# Mutating a nanobody against an SH3 domain-containing protein

The target is an SH3 domain-containing protein from Actinomycetes.

Target sequence: MAVGEINESSESNGAAEAAGSGEAQQPAALSVQSAGTIYYPVAPGVQVNVRRGPNTGSQIVKVLGENSRVAIRCQTRGETVSGPYGTTDVWDSIAPGQYVSDAYVKTGSDGFVAIRCS

Starting nanobody, with residues numbered sequentially along the chain: QVQLQESGGGLVQAGGSLRLSCAASGNISSINSMGWYRQAPGKERELVASIRSSGSTNYADSVKGRFTISRDNAKNTVYLQMNSLKPEDTAVYYCAAEVIGPPGLLGFPPENPLYWGQGTQVTVSS

Structure prediction before any mutation:
């Protein structure tokens, strides 16, 4: 038996390293996991509005497509809304100036799953 | 319940102008706001401009200073004047009406639905 250990271990790792041309450093997966953020699915089969504030009186700034997932930056209380996942006054900030009622986000919890917004 | 009829899309050269119109009919007394959203292939529908029944307007940052939304209350019609058009303004433009929904279970209503027009293509050639 030829000892292929120097081939086996080095070449499997070395091939990945030798392919580097020295530029790309951040795979797309890192952006998905930044700051310990978890992505949650939105309610399927219904329109999911993204609001400028934590209430239905604020401007709808976009509408999430079917099968969208969102990262929750922080959560705050606002208008009580009924939706597929219950009735709640919790709103999820998904980006600056972008809020979704938690009634439309499948977090698996009736409480907060992220830090409170300031 | 609310029907929206759009018109005014088409092909225009960069730097040109178009005016979109959207007439609302049906149960229009429940409309809280009307506006325009646009969608490029594979993207979400995002706000372009909206006008509330109060007259307050909102614009996406990318169109401020170039686009103007207005309303003719007598015709229940909103207009989007699009000036200084750029190739990146190319999209399907949807008129939308936000309707105040009925009272929800235990007095907690769901989100207000948006009713949509059929969409009109705007293409800006360079």
């Amino acid at each position: 038996m030829a000892v292929g250990e120097i081939n086996e271990s080095s070449e499997s790792n070395g091939a990945a390293e030798a392919a580097g041309s020295g530029e790309a450093q951040q795979p797309a997966a890192l952006s998905v996991q930044s700051a310990g953020t978890i992505y949650y699915p939105v309610a399927p089969g219904v329109q999911v509005n993204v609001r400028r504030g934590p209430n239905t009186g604020s401007q709808i700034v976009k509408v999430l497509g079917e099968n969208s997932r969102v990262a929750i930056r922080c959560q705050t209380r606002g208008e009580t809304v009924s939706g597929p996942y219950g009735t709640t006054d919790v709103w999820d900030s998904i980006a600056p100036g972008q809020y979704v009622s938690d009634a439309y986000v499948k977090t698996g919890s009736d409480g907060f799953v992220a830090i409170r917004c300031s | 319940q609310v029907q929206l009829q759009e018109s005014g899309g088409g092909l225009v050269q960069a730097g040109g102008s178009l005016r979109l119109s959207c007439a609302a009919s049906g149960n229009i007394s429940s409309i809280n706001s009307m506006g325009w959203y646009r969608q490029a292939p594979g993207k979400e529908r995002e706000l372009v401009a909206s006008i509330r029944s109060s007259g307050s307007t909102n614009y996406a940052d990318s169109v401020k200073g170039r686009f103007t939304i207005s309303r003719d209350n007598a015709k229940n019609t909103v207009y989007l004047q699009m000036n200084s058009l750029k190739p990146e303004d190319t999209a399907v433009y949807y008129c939308a009406a936000e309707v105040i929904g009925p009272p929800g279970l235990l007095g907690f209503p769901p989100e207000n639905p948006l009713y949509w027009g059929q969409g009109t293509q705007v293409t800006v050639s360079s």

All structures and binding changes here come from a computer model's assessment of predicted interfaces, and none is measured.

## Step 1: Lys52, Gln111 and Phe114

The binder gets lysine in place of Arg52, glutamine in place of Glu111 and phenylalanine in place of Leu114. Arg52, in CDR2, hydrogen-bonds to the target's Gly57 backbone. In CDR3, Glu111 forms a salt bridge with the target's Arg51 and hydrogen-bonds to Asn49, while Leu114 rests against the target's Gln47 and Ile60.

The combination is predicted to be very harmful, and no reliable pose emerges. Neutralizing a salt bridge could be costly, but the three effects cannot be separated.

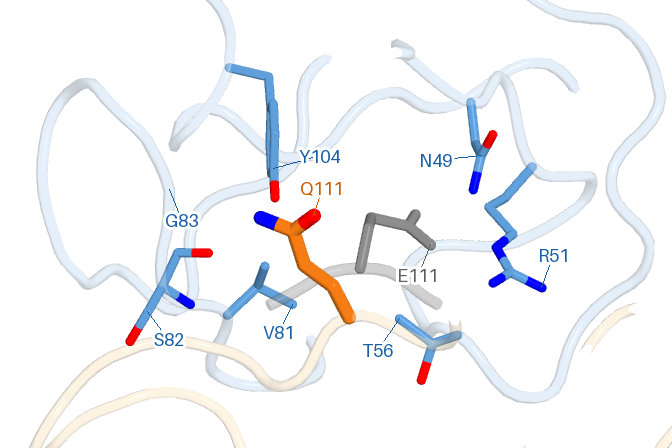
Glutamine in place of Glu111, overlaid on the earlier pose near the target's Asn49, Arg51 and Tyr104, with the old side chain gray, the new one orange and target residues blue. Each close-up shows one of several predicted models, with close polar atoms joined by dashes; some don't hold up in repeat predictions, and the text doesn't count them.

## Step 2: Tyr58, Ala112 and Gln114

This step puts tyrosine in place of Asn58, alanine in place of Asn112 and glutamine in place of Leu114. Asn58, in CDR2, lies against the target's Gln59. Asn112 makes a backbone hydrogen bond to the target's Asn49, and Leu114 covers its Ile60.

The variant ranks far worse, with its placement uncertain. Polar glutamine may be a poor partner for the hydrophobic Ile60.

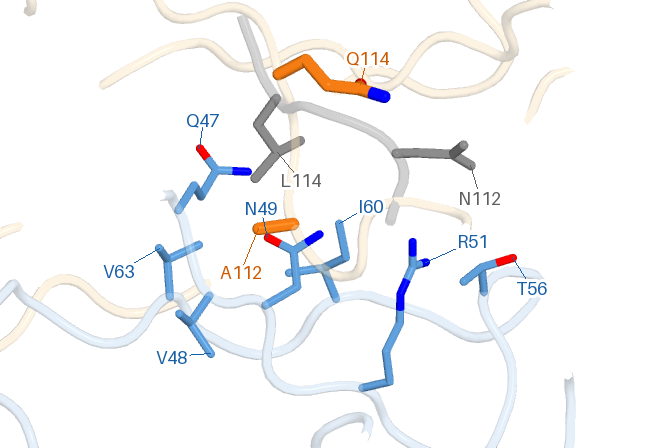
Ala112 and Gln114 overlaid on the earlier pose, near the target's Gln47, Asn49 and Ile60.

## Step 3: Phe114

Phenylalanine in place of Leu114 now appears alone, altering the contact with the target's Gln47 and Ile60.

It is predicted to destabilize the complex severely, leaving no dependable pose. Both residues are hydrophobic, so shape probably matters: a rigid ring may not settle where branched leucine does. This mutation could be enough to explain step 1.

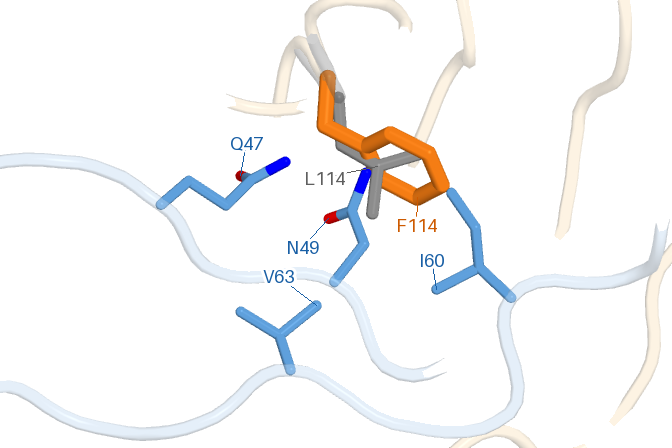
Phe114 overlaid on the earlier pose, beside the target's Gln47, Ile60 and Val63.

## Step 4: Thr98

The single mutation is threonine in place of Glu98, a CDR3 residue that forms a salt bridge with the target's Arg51 and touches its Ile60.

The predicted effect is strongly negative, and the model cannot place the binder reliably. Threonine is shorter and uncharged, so the lost pairing with Arg51 is the likely cause.

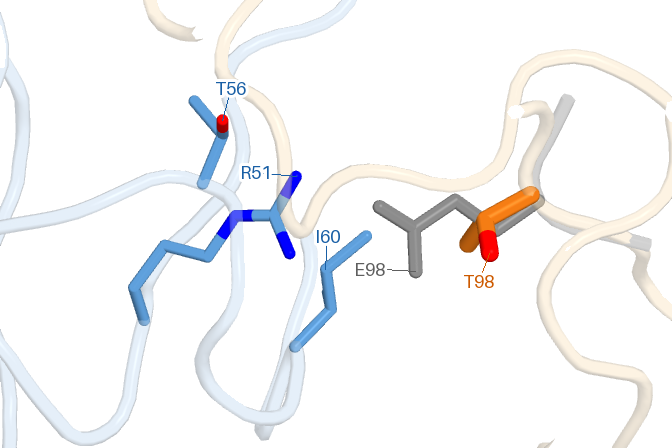
Thr98 overlaid on the earlier pose, with the target's Arg51, Thr56 and Ile60.

## Step 5: Tyr58, Leu110 and His114

Here the binder has tyrosine in place of Asn58, leucine in place of Pro110 and histidine in place of Leu114. Asn58 and Leu114 meet the target's Gln59 and Ile60, respectively. Pro110, in CDR3, only grazes the target's Val81, Ser82 and Tyr104.

This set ranks far below the working design and gives no trustworthy pose. Another ring at 114 is a reasonable suspect, though it is not isolated.

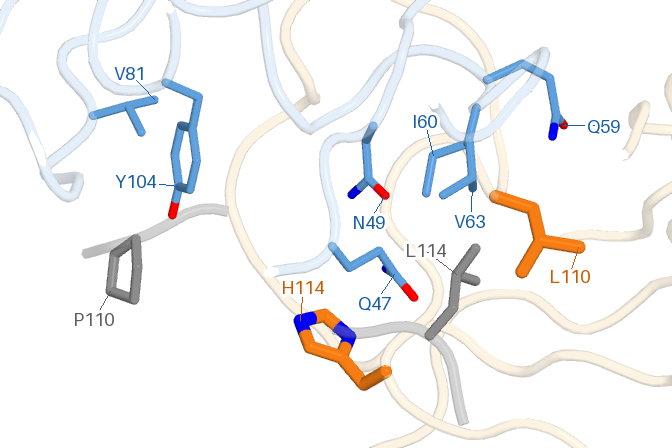
His114 and Leu110 overlaid on the earlier pose, near the target's Ile60, Val81 and Tyr104.

## Step 6: Asp111

Aspartate in place of Glu111 shortens the side chain that pairs with the target's Arg51 and contacts its Asn49, Thr56 and Tyr104.

The mutation is predicted to be helpful and enters the working design. Aspartate keeps the charge and all the same partners. The binder's Pro113 now rests on the target's Gln47, while Glu98 loses touch with Ile60. The loop may sit a little differently, but these contacts do not clearly explain the gain.

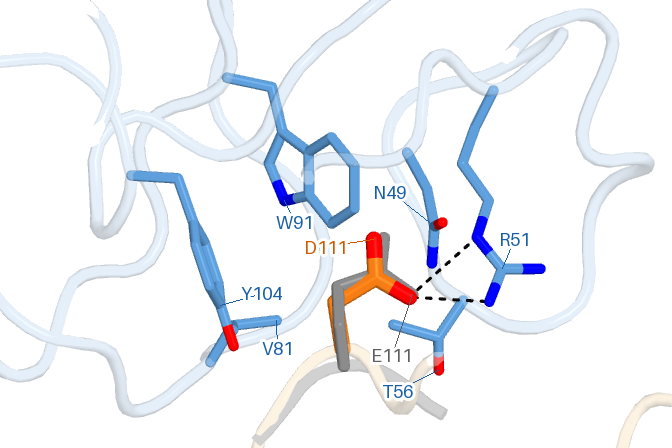
Asp111 among the target's Asn49, Arg51, Thr56 and Tyr104.

## Step 7: Leu98, Phe105 and Thr111

CDR3 receives leucine in place of Glu98, phenylalanine in place of Leu105 and threonine in place of Asp111. Both acids pair with the target's Arg51, while Leu105 just brushes its Ser82.

The predicted effect is heavily negative, with no convincing pose. Arg51 is left without either acidic partner, which probably accounts for much of the drop.

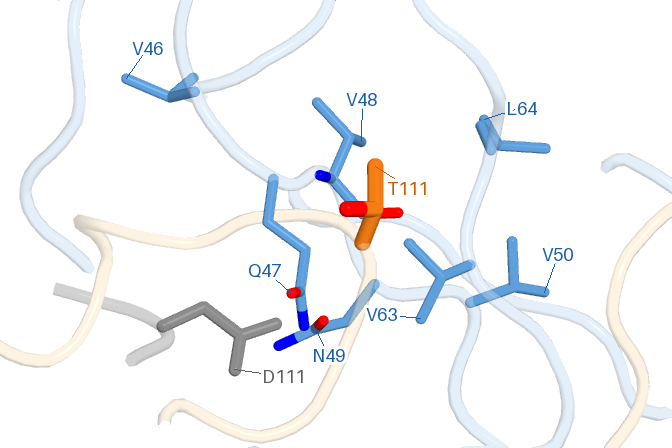
Thr111 overlaid on the earlier pose, with the target's Gln47, Val48 and Asn49.

## Step 8: Trp50, Phe105 and Gly111

The mutations are tryptophan in place of Ser50, phenylalanine in place of Leu105 and glycine in place of Asp111. Ser50, in CDR2, hydrogen-bonds to the target's Gln59. Leu105 skims the target's Ser82, and Asp111 engages its Arg51 and Asn49.

Together they are predicted to destabilize the complex greatly, and the pose is unresolved. Glycine cannot form the salt bridge, and tryptophan may crowd a site that held a small serine.

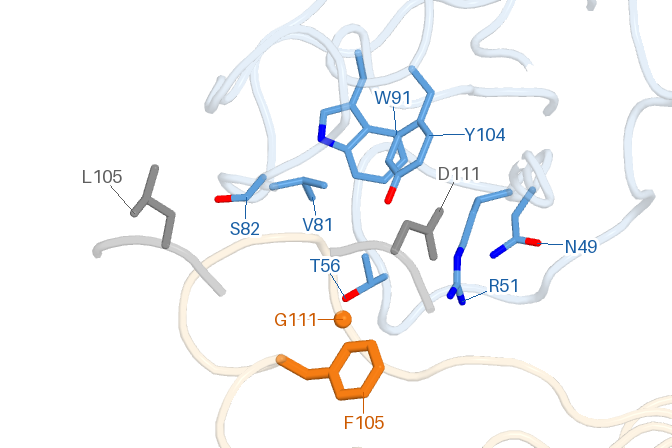
Gly111 and Phe105 overlaid on the earlier pose, near the target's Asn49, Arg51 and Ser82.

## Step 9: Lys32, Tyr110 and Glu111

This step brings lysine in place of Asn32, tyrosine in place of Pro110 and glutamate in place of Asp111. Asn32, in CDR1, has no lasting target contact. Pro110 lightly touches the target around Ser82, and Asp111 pairs with its Arg51.

The trio is predicted to stabilize the complex, and all three carry forward. Tyr110 lies against the target's Ser82 and Gly83, and the restored Glu111 keeps the salt bridge. Lys32 hydrogen-bonds to the target's Thr56 backbone, though it brings a like charge near Arg51. A flat ring suits the exposed backbone around a glycine, so Tyr110 plausibly contributes, but its share is unknown.

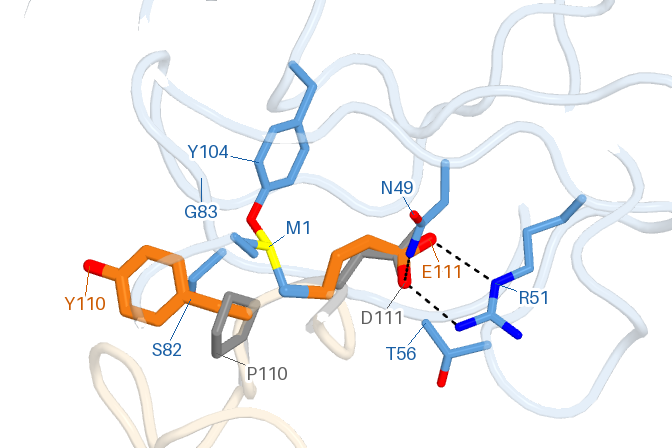
Glu111 and Tyr110 with the target's Arg51, Ser82, Gly83 and Tyr104.

## Step 10: His59, Met111 and Ala115

The binder takes histidine in place of Tyr59, methionine in place of Glu111 and alanine in place of Tyr115. Neither tyrosine contacts the target consistently, whereas Glu111 pairs with its Arg51.

This variant ranks worse. Met111 nestles against target residues including Val48, Trp91 and Tyr104, but gives up the salt bridge and the hydrogen bond to Asn49. The binder's Phe108 also loses its backbone bond to the target's Ser82. Extra hydrophobic contact seems not to repay the lost polar interactions.

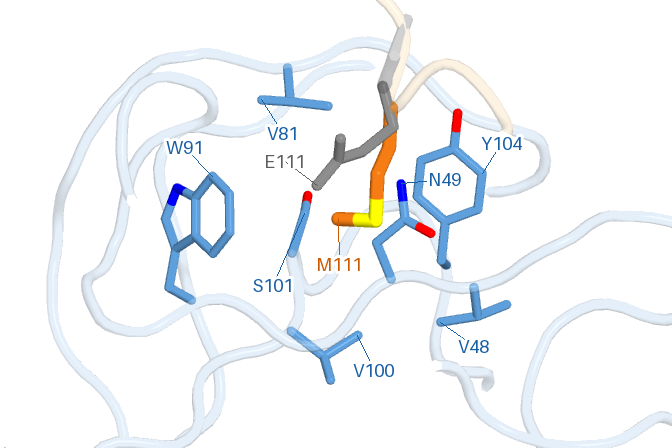
Met111 near the target's Val48, Asn49, Trp91 and Tyr104.

## Step 11: Glu59, Ala98 and Glu110

Next come glutamate in place of Tyr59, alanine in place of Glu98 and glutamate in place of Tyr110. Tyr59 has no stable contact, Glu98 pairs with the target's Arg51, and Tyr110 covers its Ser82 and Gly83.

These are predicted to be highly harmful, and no credible pose results. The new acids apparently cannot make up for losing Glu98 and the ring at 110.

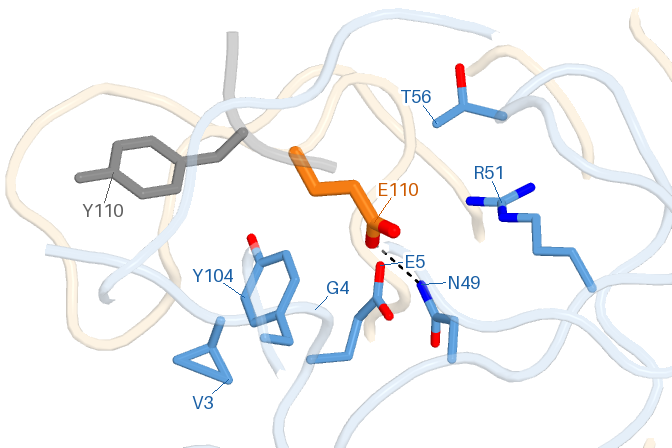
Glu110 with the target's Asn49, Arg51 and Tyr104.

## Step 12: Trp98, Asp111 and Tyr112

This variant has tryptophan in place of Glu98, aspartate in place of Glu111 and tyrosine in place of Asn112. The glutamates share the target's Arg51, and Asn112 bonds through its backbone to the target's Asn49.

It ranks much worse, without a well-defined pose. Aspartate was favorable in step 6, so suspicion falls on the bulky aromatics, especially the one displacing Glu98.

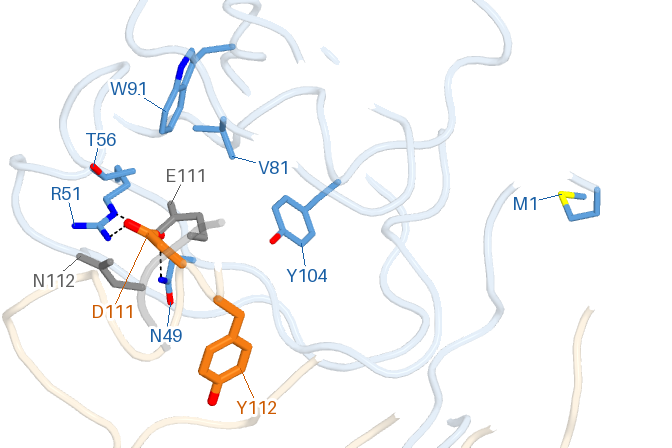
Asp111 and Tyr112 near the target's Asn49, Arg51 and Thr56.

## Step 13: Ser108, His112 and Phe114

CDR3 gets serine in place of Phe108, histidine in place of Asn112 and phenylalanine in place of Leu114. Phe108 sits on the target's Thr80 and Thr87, with a backbone bond to Ser82. Asn112 and Leu114 meet the target's Asn49 and Ile60, respectively.

The predicted effect is large and negative. Ser108 hardly reaches the threonines, while His112 keeps the backbone bond. Phe114 contacts the target's Ile60 and Val63, but the binder's framework loosens: Arg45 loses its backbone pairing with Val63, and Tyr37 and Glu46 lose packing. The ring at 114 may be pushing this edge apart.

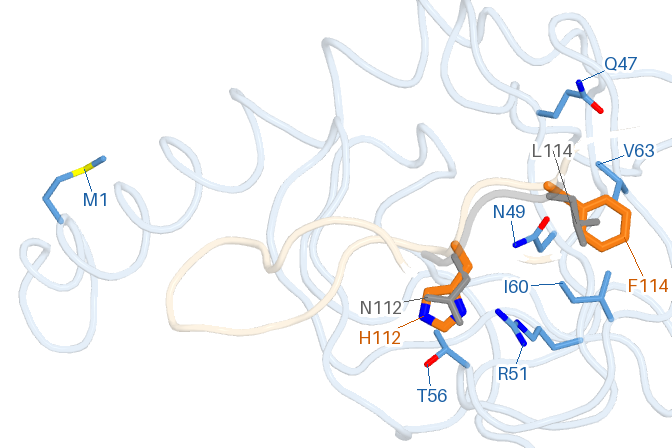
Phe114 and His112 beside the target's Asn49, Ile60 and Val63.

## Step 14: Leu110

The only mutation is leucine in place of Tyr110, whose ring spans the target's Ser82 and Gly83.

It is predicted to destabilize the complex sharply. Leucine still reaches Ser82 but no longer covers Gly83. Phe108 loses its backbone bond to the target's Ser82, and Glu111 its contact with Thr56. Tyrosine therefore seems to brace the surrounding loop in a way that hydrophobicity alone does not.

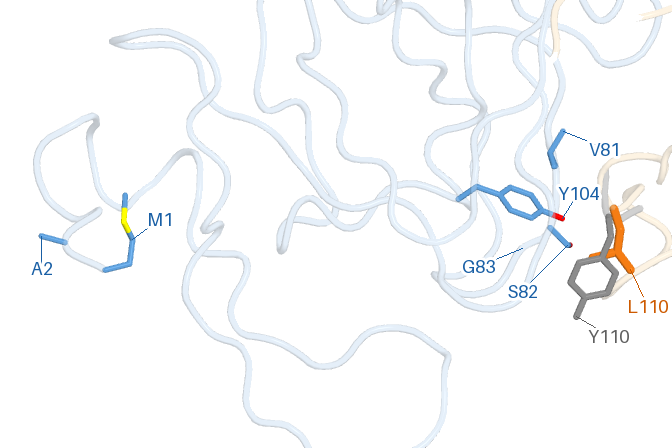
Leu110 near the target's Val81, Ser82 and Gly83.

## Step 15: Arg59

This step tries arginine in place of Tyr59, a CDR2 residue with no persistent target contact.

The mutation is predicted to be harmless, ranking about level with the working design, and is not carried forward. Arginine also stays clear of the target, which likely explains why the added charge matters little.

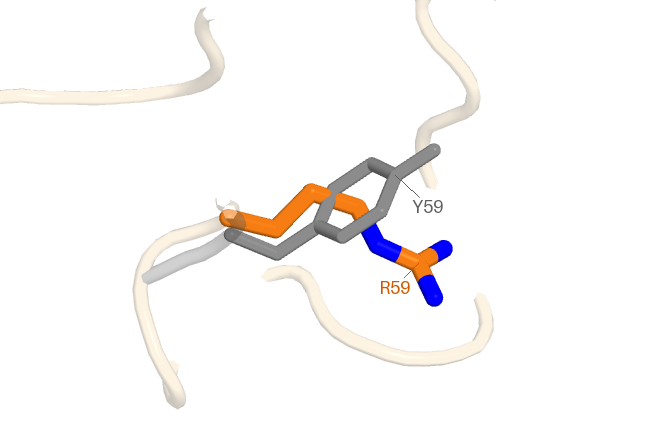
Arginine in place of the binder's Tyr59, with no target residue close enough to draw.

## Step 16: Phe52, Arg110 and Asp112

The binder receives phenylalanine in place of Arg52, arginine in place of Tyr110 and aspartate in place of Asn112. The old residues touch the target at the Gly57 backbone, at Ser82 and Gly83, and at Asn49, respectively.

The set is predicted to be harmful. Phe52 trades its hydrogen bond for packing against the target's Gln59, and Asp112 keeps the backbone bond. Like leucine, Arg110 misses Gly83, and Phe108 again loses its bond to Ser82, suggesting that position 110 is partly responsible.

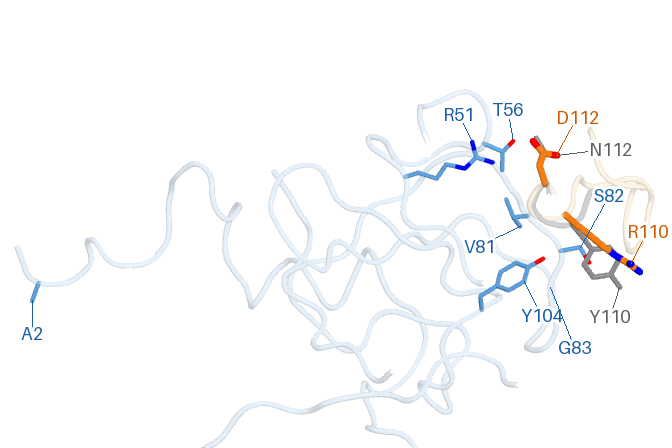
Arg110 and Asp112 with the target's Arg51, Ser82 and Gly83.

## Step 17: Asn32, Lys108 and His110

Here the mutations are asparagine in place of Lys32, lysine in place of Phe108 and histidine in place of Tyr110. Lys32 bonds to the target's Thr56 backbone, and the two aromatics cover the target around Thr80, Ser82, Gly83 and Thr87.

The result ranks worse. Asn32 makes no lasting contact, Lys108 and His110 only skim the surface, and Glu111 loses its backbone bond to the target's Tyr104. Thinner coverage of the target's loop is a likely reason.

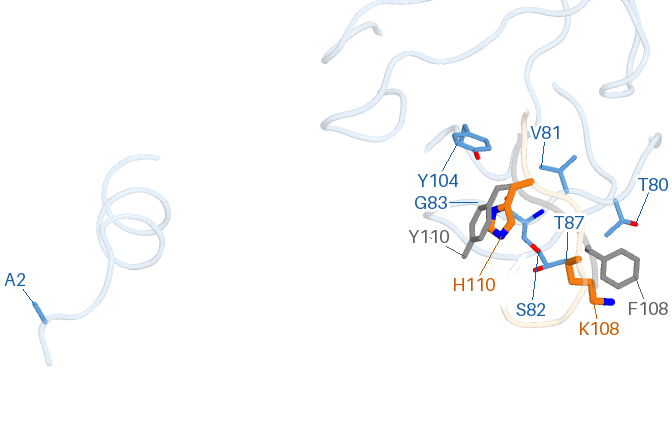
His110 and Lys108 near the target's Thr80, Ser82 and Thr87.

## Step 18: Tyr58, Val113 and Lys115

This step puts tyrosine in place of Asn58, valine in place of Pro113 and lysine in place of Tyr115. Asn58 touches and hydrogen-bonds to the target's Gln59, Pro113 grazes its Gln47, and Tyr115 has no regular contact.

The predicted effect is positive, and all three join the working design. Tyr58 lies against Gln59 without the hydrogen bond, Val113 still only grazes Gln47, and Lys115 stays off the target. Leu114 gains contact with the target's Val63, while Lys32 loses both its bond to Thr56 and its closeness to Arg51. Better seating of Leu114 or reduced repulsion could help, but no single mutation can be credited.

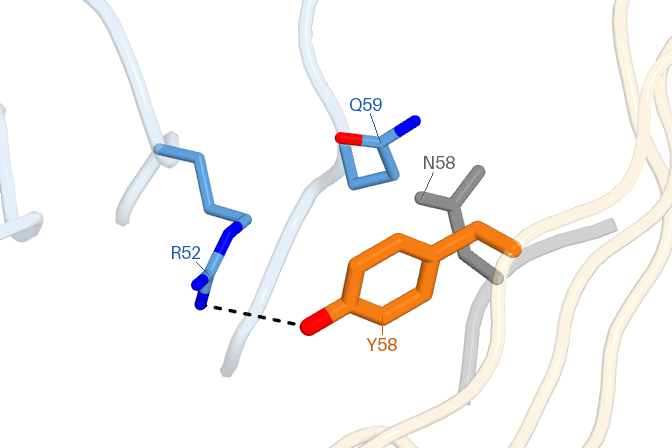
Tyr58 beside the target's Arg52 and Gln59.

## The resulting design

The step 18 design is the best overall. It ranks far better than the start and has a confidently predicted interface. Its new residues are Lys32, Tyr58, Tyr110, Val113 and Lys115.

Final sequence: QVQLQESGGGLVQAGGSLRLSCAASGNISSIKSMGWYRQAPGKERELVASIRSSGSTYYADSVKGRFTISRDNAKNTVYLQMNSLKPEDTAVYYCAAEVIGPPGLLGFPYENVLKWGQGTQVTVSS

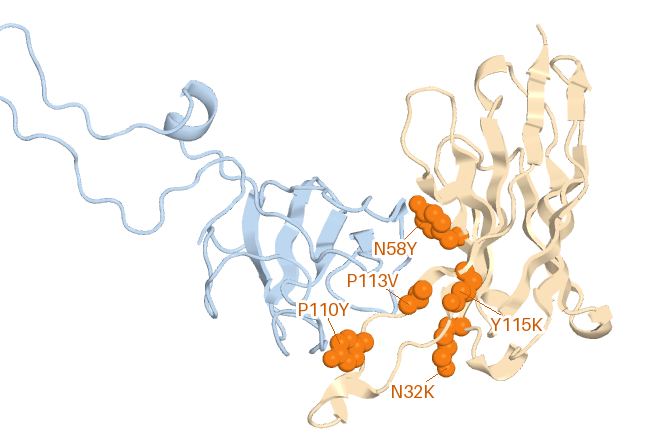
The whole final complex, with the target pale blue, the binder pale orange and the side chains that differ from the start as orange spheres.

## What this target wants

The predictions favor two acids facing the target's Arg51: glutamate at binder position 98, and glutamate or aspartate at 111. They favor tyrosine at 110 over the target's Ser82 and Gly83, and leucine at 114 against its Ile60 and Val63. Phe108 on the target's Thr80 and Thr87 also looks worth keeping, though it was never changed alone.

Backbone hydrogen bonds support these side chains, from binder residues 108 and 109 to the target's Ser82, from 112 to Asn49, and from framework Leu47 to Val61. The binder's Glu44 adds a salt bridge to the target's Lys62, and its Tyr37 and Arg52 bond to the target's backbone. Binder position 59 tolerates arginine.

The predictions argue against neutralizing either CDR3 acid, putting a ring at 114, or trading the aromatics at 108 and 110 for smaller or flexible side chains.